# Fitting a nanobody to the helices of an FlxA-like protein

The helical surface of this FlxA-like protein from Oxalobacteraceae poses a mixed chemical problem. A small patch of leucine and isoleucine lies between lysines and arginines on one side and glutamates on the other. A binder must cover the nonpolar patch while accommodating both kinds of charge.

The target sequence: MVSSVLSGSARRMELSVSAQDQISMILKSIKGLRKKVVLLQKQLMEETDPQARVLLSKQIQDLQNTIALLERQIAQIEEAERRRAQMRQQAQLDMAAEHKRREQ

The starting binder, a 125-residue nanobody: EVQLLESGGGLVQPGGSLRLSCAASGRTSGIKAMGWFRQAPGKGREFVATIRWSDGSTYYGDSVKGRFTISRDNSKNTAYLQMNSLRAEDTAVYYCAASQVKTRDLWLEEAYDYWGQGTQVTVSS

A model of the two together, with the target as the first chain:
């Protein structure tokens, strides 16, 4: 699947299958919201009524705020995965050290 | 809206080199990264390389690391993929892609908002 693609990149790009699925779903949502932003921006460029322009501007800002929240959720998942990978690596090192002590 | 135009594909012998270009036009101010994916016949799309626009950081797929180099020219909104030491398994349609999302997971197709039409690279003796 896609998880094998980035082993040559920075280690912080290692994701579990579950985390990758969550991030992919969030990215799809952002893409949809961004398409809406583009459409509303085009409408705003053509709108001459001051009250309608205020409403369009508010709608655009609300969507952009939602996109920012979703980007923060991605960052939270990425950070949790980094911590989990660090804990797994430390556990492997601890098991190797314990094995070596038992051989002595 | 952003339009991406790839160029530079073609037929090359094993061990040869090619340089792909991807020029972005339109509303380019929101681009945060540009990169390349490829698709060989009968296979899924594979991440090749990406470059982050803000700091020039580069990321490569395992199959191309050490052989391919991605670079950029900010003044032309253009990314380049230098492909060296080409192999038969590099044969694919190469797609340029541009991202407007803030993420570190630029190897995921879902991070990219705009896609080129693709350019064929064929490595054959």
């Amino acid at each position: 699947m896609v998880s094998s693609v980035l082993s040559g990149s920075a280690r912080r790009m290692e994701l579990s299958v579950s985390a990758q699925d969550q991030i992919s779903m969030i990215l799809k949502s952002i893409k949809g919201l961004r398409k809406k932003v583009v459409l509303l921006q085009k409408q705003l460029m053509e709108e001459t009524d001051p009250q309608a322009r205020v409403l369009l501007s508010k709608q655009i800002q609300d969507l952009q705020n939602t996109i920012a929240l979703l980007e923060r959720q991605i960052a939270q998942i990425e950070e949790a995965e980094r911590r989990r990978a660090q804990m797994r690596q430390q556990a492997q090192l601890d098991m190797a050290a314990e094995h070596k002590r038992r051989e002595q | 809206e952003v339009q991406l135009l790839e160029s530079g594909g073609g037929l090359v012998q094993p061990g040869g080199s090619l340089r792909l270009s991807c020029a972005a036009s339109g509303r380019t101010s929101g681009i945060k990264a540009m990169g390349w994916f490829r698709q060989a016949p009968g296979k899924g799309r594979e991440f090749v390389a990406t470059i982050r626009w803000s700091d020039g950081s580069t990321y490569y797929g395992d199959s191309v690391k050490g052989r391919f180099t991605i670079s950029r020219d900010n003044s032309k909104n253009t990314a380049y993929l230098q492909m060296n030491s080409l192999r038969a398994e590099d044969t694919a349609v190469y797609y340029c892609a541009a991202s407007q999302v803030k993420t570190r997971d630029l190897w995921l197709e879902e991070a990219y908002d705009y896609w080129g039409q693709g350019t064929q690279v064929t490595v054959s003796s």

Numbering runs sequentially along each chain and follows no antibody scheme. All structures and binding outcomes here are computed predictions, with nothing measured in a laboratory.

At the start, the binder's third complementarity-determining loop (CDR3) makes most of the contacts, reaching from target Arg34 across Leu27 to Glu78. Each mutant is made from the baseline, the best design so far, and compared with it.

1. Binder Asp105 to Arg reverses the charge of a CDR3 residue that rests against target Ile23 and the similarly charged Glu78. The mutant is predicted to bind far more weakly, and the baseline stays. No reliable placement emerges for it. Putting a positive charge beside a glutamate is reasonable chemistry, but the longer side chain may not fit the loop as it sits here.

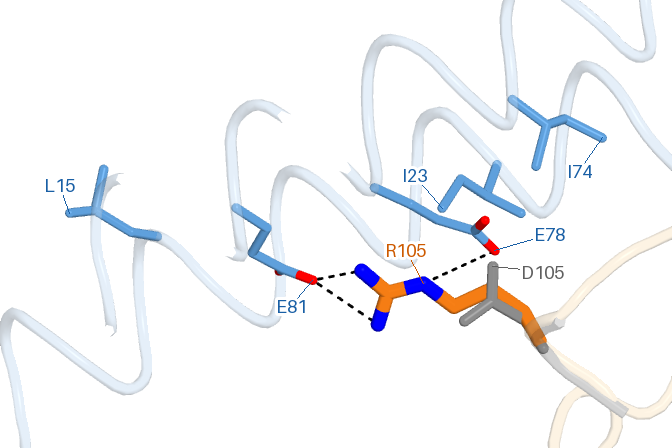
Binder Asp105 to Arg, with the old side chain in gray, the new one in orange, and target residues including Ile23, Glu78 and Glu81 in blue. Here and below, any dashes link polar atoms that lie close in one sampled model; the text goes by what most predictions agree on, which may be fewer bonds.

2. Binder Tyr59 to Leu alters a CDR2 residue that only grazes target Ser9 and Arg12. The modelled interface improves, and this mutant becomes the baseline. Leu59 settles against target Arg11 and Arg12, while binder Asp105 loses contact with target Ile23. Arginine has a hydrocarbon stem beneath its charged tip, and a compact leucine may fit against such stems better than a tyrosine ring does.

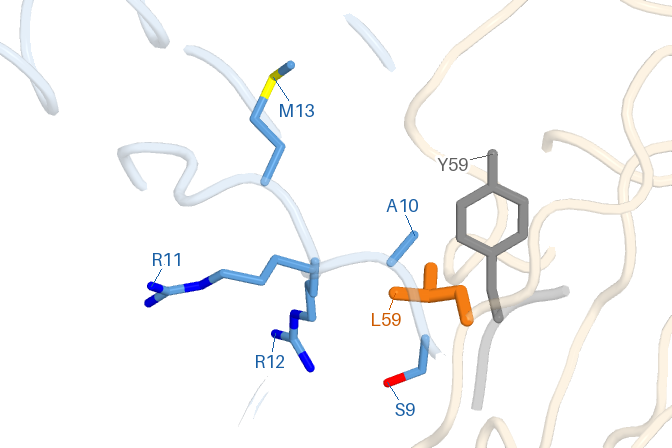
Binder Tyr59 to Leu beside target residues Ser9 through Met13.

3. Three binder swaps come together: Arg27 to Pro, Leu59 to Phe and Arg104 to Leu. Arg27, in CDR1, brushes target Gln41 and Met45. Leu59 lies against target Arg11 and Arg12, and Arg104, in CDR3, touches target Met13 and Glu78, hydrogen-bonding to the latter through its backbone. Predicted binding weakens, so the swaps are dropped. Pro27 has no stable contact, Phe59 keeps only Arg12, and Leu104 preserves its predecessor's contacts. The lost contacts point tentatively to positions 27 and 59, though neither is isolated.

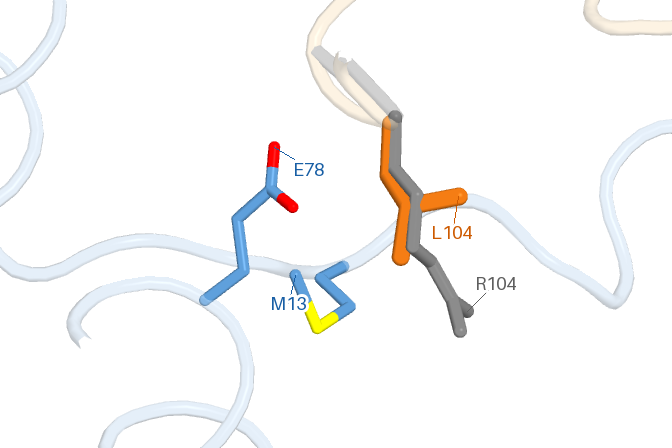
Binder Arg104 to Leu with target Met13 and Glu78.

4. Binder Asp105 to Arg is now made on the Leu59 baseline, where the aspartate still presses against target Glu78. The modelled interface deteriorates sharply, and Asp105 stays. The mutant cannot be placed with confidence, which suggests that the change in CDR2 does nothing to make room for this arginine.

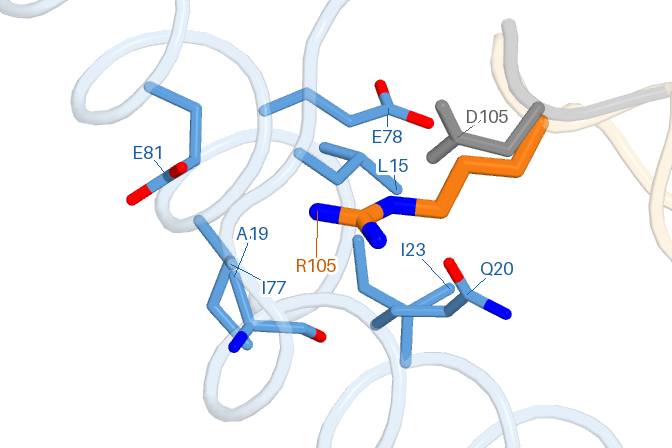
Binder Asp105 to Arg, overlaid on the earlier pose near target Gln20, Ile23, Glu78 and Glu81.

5. This mutant combines binder Gln100 to Leu, Val101 to Thr and Asp105 to Arg, all in CDR3. Gln100 lies along target Arg34 and makes a backbone hydrogen bond to it, Val101 touches target Leu27, Ile30 and Glu71, and Asp105 sits against target Glu78. The trio is predicted to bind more tightly and becomes the baseline. The binder shifts: Leu100 keeps both Arg34 contacts, Thr101 touches Leu27 and hydrogen-bonds to Arg34, and Arg105 lies across target Gln20 and Ile23 while forming a salt bridge with Glu78. Binder Glu110 gains a hydrogen bond to target Ser24, whereas binder Leu59 and Lys102 let go of target Arg12 and Glu71, respectively. One or both accompanying swaps probably allow an orientation in which arginine fits, but the gain belongs to the combination.

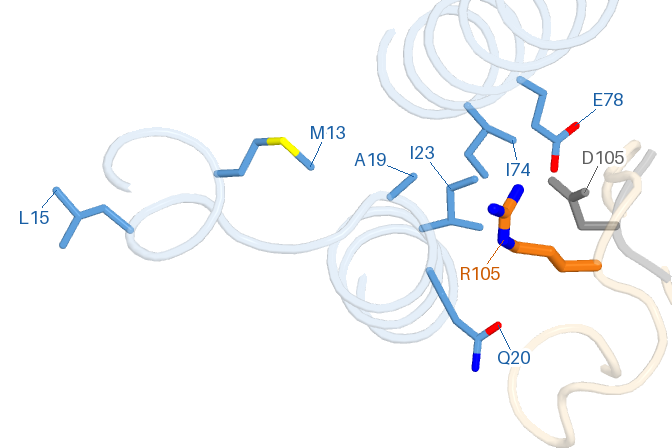
Binder Asp105 to Arg among target residues including Gln20, Ile23 and Glu78.

6. Binder Glu110 to His replaces a CDR3 residue that hydrogen-bonds to target Ser24 and rests on Ser24, Leu27 and Lys28. Predicted binding is much weaker, and the baseline stands. There is no dependable pose to inspect. Histidine is shorter and mostly neutral, so it may lose both the hydrogen bond and an attraction to the nearby lysine.

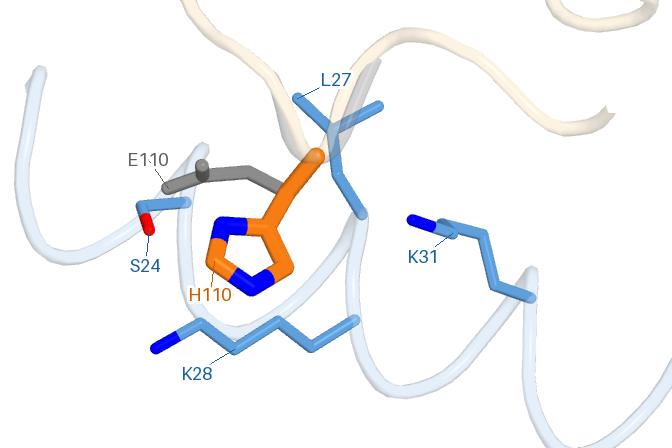
Binder Glu110 to His, overlaid on the earlier pose with target Ser24, Leu27, Lys28 and Lys31.

7. Binder Leu108 to Gln puts a polar amide where a CDR3 leucine touches target Ser24. The modelled interface deteriorates greatly, so leucine is kept. The mutant finds no convincing position on the target. Since the two side chains are similar in size, the likely cost is a loss of nonpolar surface near target Ile23 and Leu27.

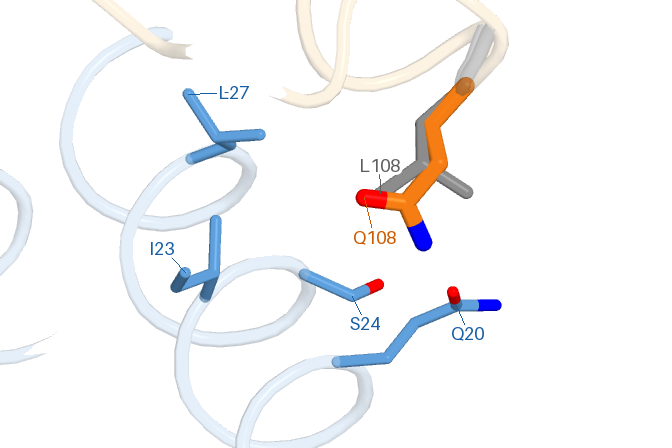
Binder Leu108 to Gln, overlaid on the earlier pose with target Gln20, Ile23, Ser24 and Leu27.

8. The binder swaps are Arg104 to Ser, Leu108 to Lys and Asp113 to Trp, all in CDR3. Arg104 touches target Glu78 and bonds to it through the backbone, Leu108 meets target Ser24, and Asp113 forms a salt bridge with target Arg34. This mutant is predicted to bind far more weakly and is set aside. Its placement is uncertain. Charging position 108 and removing the salt bridge are both plausible causes, but their effects cannot be separated.

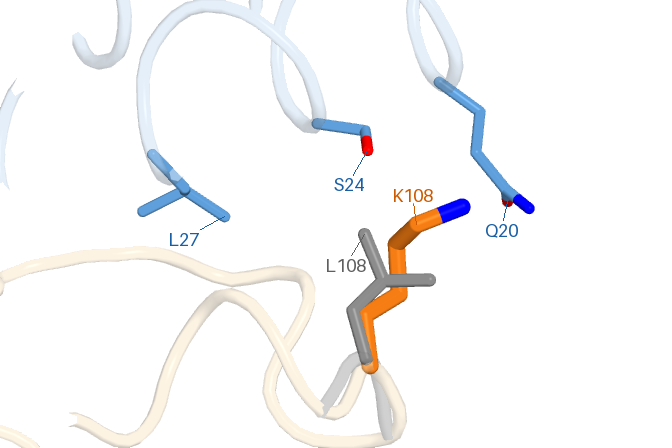
Binder Leu108 to Lys, overlaid on the earlier pose with target Gln20, Ser24 and Leu27.

9. Binder Thr101 to Arg, Thr103 to Gln and Asp113 to Asn alter three polar CDR3 contacts. Thr101 touches target Leu27 and hydrogen-bonds to Arg34, Thr103 hydrogen-bonds to target Glu78, and Asp113 pairs with target Arg34. The result is a large deterioration in the modelled interface, and none of the swaps is kept. No trustworthy pose results. Arg34 would face a new positive charge while losing its negative partner, and the longer side chains may also crowd the helices.

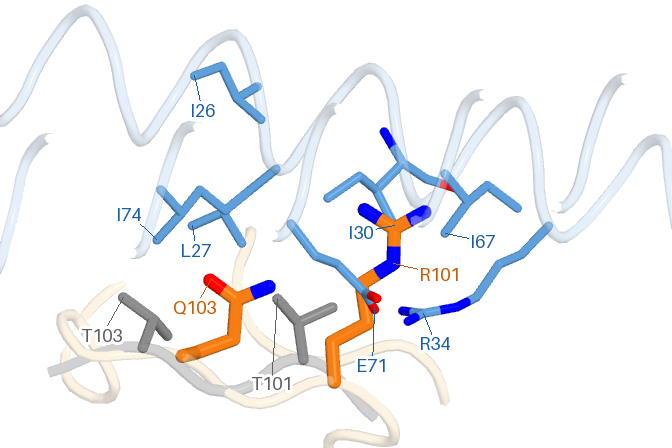
Binder Thr101 to Arg and Thr103 to Gln, overlaid on the earlier pose near target Leu27, Ile30, Arg34 and Glu71.

10. Binder Arg104 to Asp reverses the charge of a residue that leans on target Glu78 and makes a backbone hydrogen bond to it. Predicted binding tightens, making this mutant the baseline. Asp104 keeps both contacts, although its negative charge now lies close to that of Glu78. These contacts do not explain the gain. One possibility is that removing a positive charge next to binder Arg105 helps the loop settle.

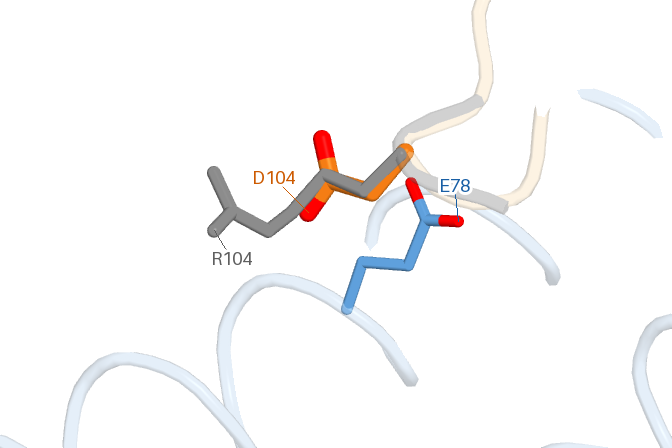
Binder Arg104 to Asp beside target Glu78.

11. Binder Arg105 to Ala trims a side chain that lies across target Gln20 and Ile23 and now forms salt bridges with both Glu78 and Glu81. Predicted binding is essentially unchanged, and the baseline keeps its arginine. The binder shifts, Ala105 only skims target Leu15, Ile23 and Glu78, and binder Trp107 comes to rest on Leu15. Either that new contact compensates, or the salt bridges contribute less than their appearance suggests.

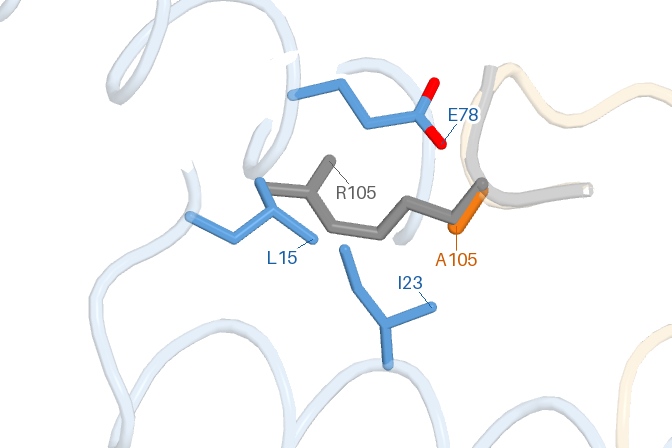
Binder Arg105 to Ala near target Leu15, Ile23 and Glu78, with the old binder overlaid on the new pose.

12. Binder Arg27 to Ala is joined by Ala111 to Pro and Asp113 to Gly in CDR3. Arg27 now hydrogen-bonds to target Gln41, Ala111 lightly touches target Leu27, and Asp113 pairs with target Arg34. The mutant is expected to bind much more weakly and is discarded. It has no well-defined position on the target. Losing two polar contacts could be responsible, as could reshaping the loop with a rigid proline and a flexible glycine.

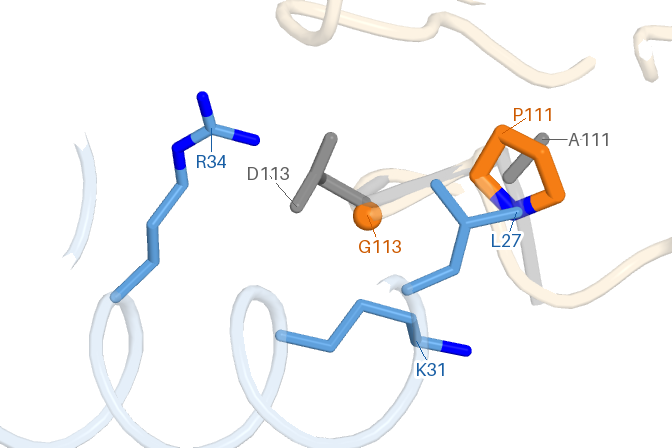
Binder Asp113 to Gly and Ala111 to Pro, overlaid on the earlier pose with target Leu27, Lys31 and Arg34.

13. Binder Leu100 to Val, Glu110 to Gln and Tyr112 to Arg change the part of CDR3 facing the basic helix. Leu100 rests on target Arg34 and bonds to it through the backbone, Glu110 contacts target Ser24, Leu27 and Lys28, and Tyr112 makes a backbone hydrogen bond to target Lys31. The modelled interface deteriorates severely, leaving the baseline in place. With no reliable pose, the cause is uncertain, but removing an acid and adding an arginine probably suits this positive surface poorly.

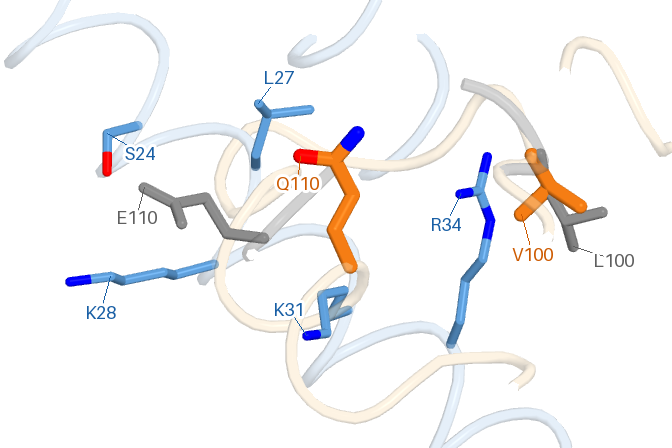
Binder Glu110 to Gln and Leu100 to Val, overlaid on the earlier pose near target Ser24, Lys28, Lys31 and Arg34.

14. This mutant carries binder Asp104 to Asn, Trp107 to Ile and Asp113 to Trp. Asp104 sits against target Glu78, Trp107 grazes target Gln20, and Asp113 pairs with target Arg34. Predicted binding falls steeply, and the swaps are dropped. Asn104 keeps the packing and backbone bond to Glu78, and Ile107 still grazes Gln20. Trp113 spreads over target Lys31, Arg34 and Lys35, but the salt bridge is gone. Binder Leu100 also loses its backbone bond to Arg34, and binder Glu1, in the framework, parts from target Val38 and Lys42. Position 113 is the likeliest cause, although it is not tested alone.

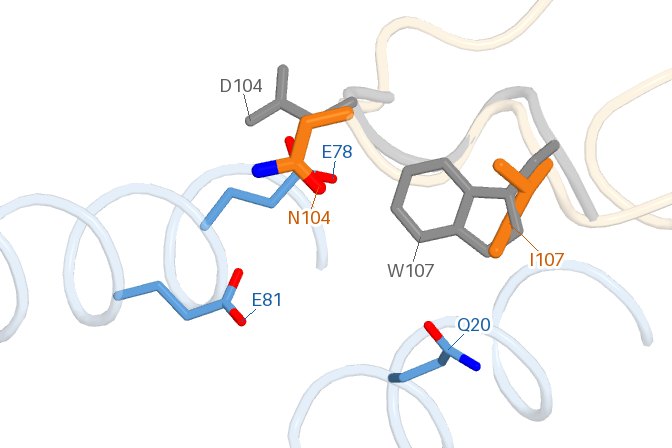
Binder Asp104 to Asn and Trp107 to Ile with target Gln20, Glu78 and Glu81.

15. The binder swaps are Leu100 to Ser, Glu110 to Met and Asp113 to Leu. Leu100 and Asp113 both engage target Arg34, while Glu110 bonds to target Ser24 and touches Leu27 and Lys28. Far weaker binding is predicted, so the baseline holds. The complex cannot be modelled with confidence. Nonpolar replacements for two acids presumably leave the basic helix short of partners, and serine offers Arg34 less surface than leucine.

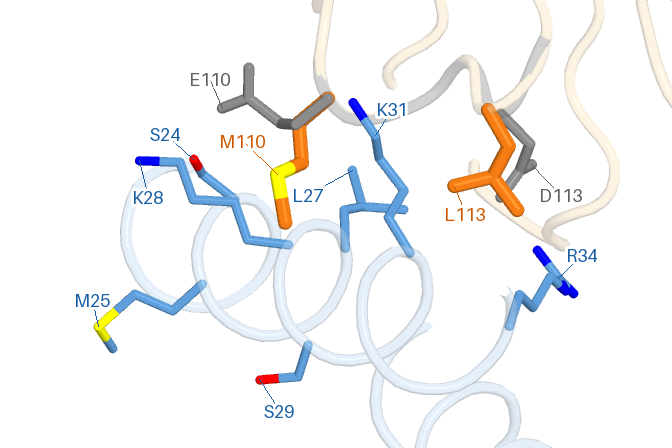
Binder Glu110 to Met and Asp113 to Leu, overlaid on the earlier pose near target Ser24, Lys28, Lys31 and Arg34.

16. Binder Leu100 to Gln, Asp104 to Arg and Arg105 to Asp restore three starting residues. Leu100 contacts target Arg34, Asp104 contacts target Glu78, and Arg105 reaches target Gln20, Ile23, Glu78 and Glu81. The modelled interface deteriorates, and the baseline is retained. Gln100 and Arg104 keep the backbone bonds, with Arg104 also touching target Met13, but Asp105 puts a like charge against Glu78. As the binder shifts, its Thr58, Leu59 and Lys102 pick up target Ala10, Arg12 and Glu71, respectively, and its Glu110 loses the bond to target Ser24. The added contacts apparently do not make up for those given up.

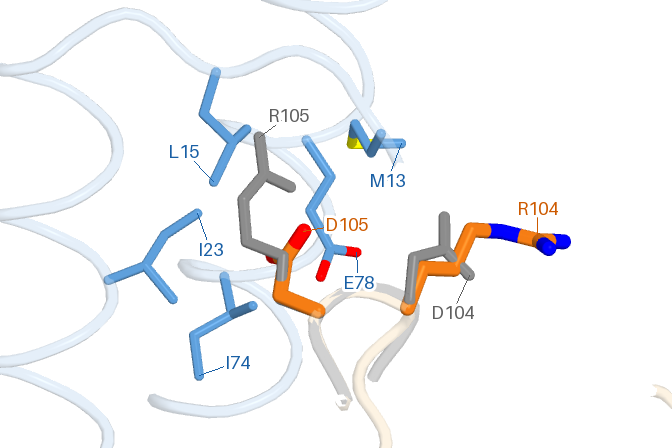
Binder Arg105 to Asp and Asp104 to Arg near target Met13, Ile23 and Glu78, with the old binder overlaid on the new pose.

The best design overall is mutant 10, which carries Tyr59 to Leu, Gln100 to Leu, Val101 to Thr, Arg104 to Asp and Asp105 to Arg. It is predicted to bind far more tightly than the starting nanobody, and its interface is modelled with confidence.

Its sequence: EVQLLESGGGLVQPGGSLRLSCAASGRTSGIKAMGWFRQAPGKGREFVATIRWSDGSTLYGDSVKGRFTISRDNSKNTAYLQMNSLRAEDTAVYYCAASLTKTDRLWLEEAYDYWGQGTQVTVSS

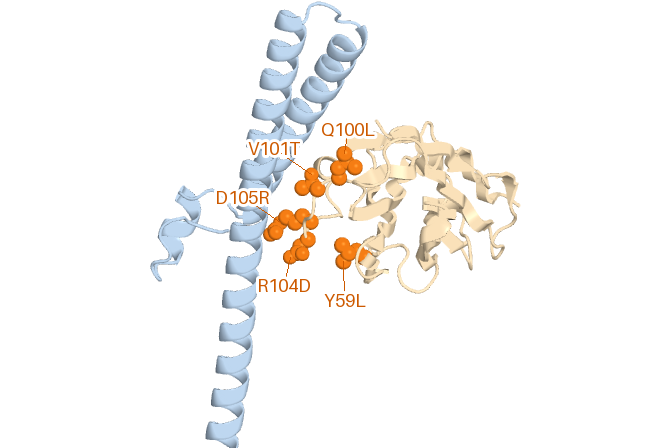
The whole final complex, with the target in pale blue, the binder in pale orange and the side chains that differ from the start as orange spheres.

The predictions favor a binder whose CDR3 carries the interface and matches the target's basic helix. Single swaps give the clearest support to binder Glu110, an acid beside target Ser24 and Lys28, and to nonpolar Leu108, which finishes against target Gln20. Combined swaps support surrounding target Arg34 with a leucine at binder position 100, a small hydrogen-bonding threonine at 101 and an aspartate at 113. Binder Leu59 helps in the early pose, though it lies outside the main final contacts.

On the acidic side, binder Thr103 and the backbone at 104 hydrogen-bond to target Glu78, and aspartate is favored over arginine at 104 despite its charge. Arginine at binder position 105 is accommodated alongside Leu100 and Thr101 but fares badly when introduced alone, and alanine does about as well in the final setting. The predictions argue against making position 108 polar, removing the acids at 110 and 113, or adding positive charge opposite the target's lysines and Arg34.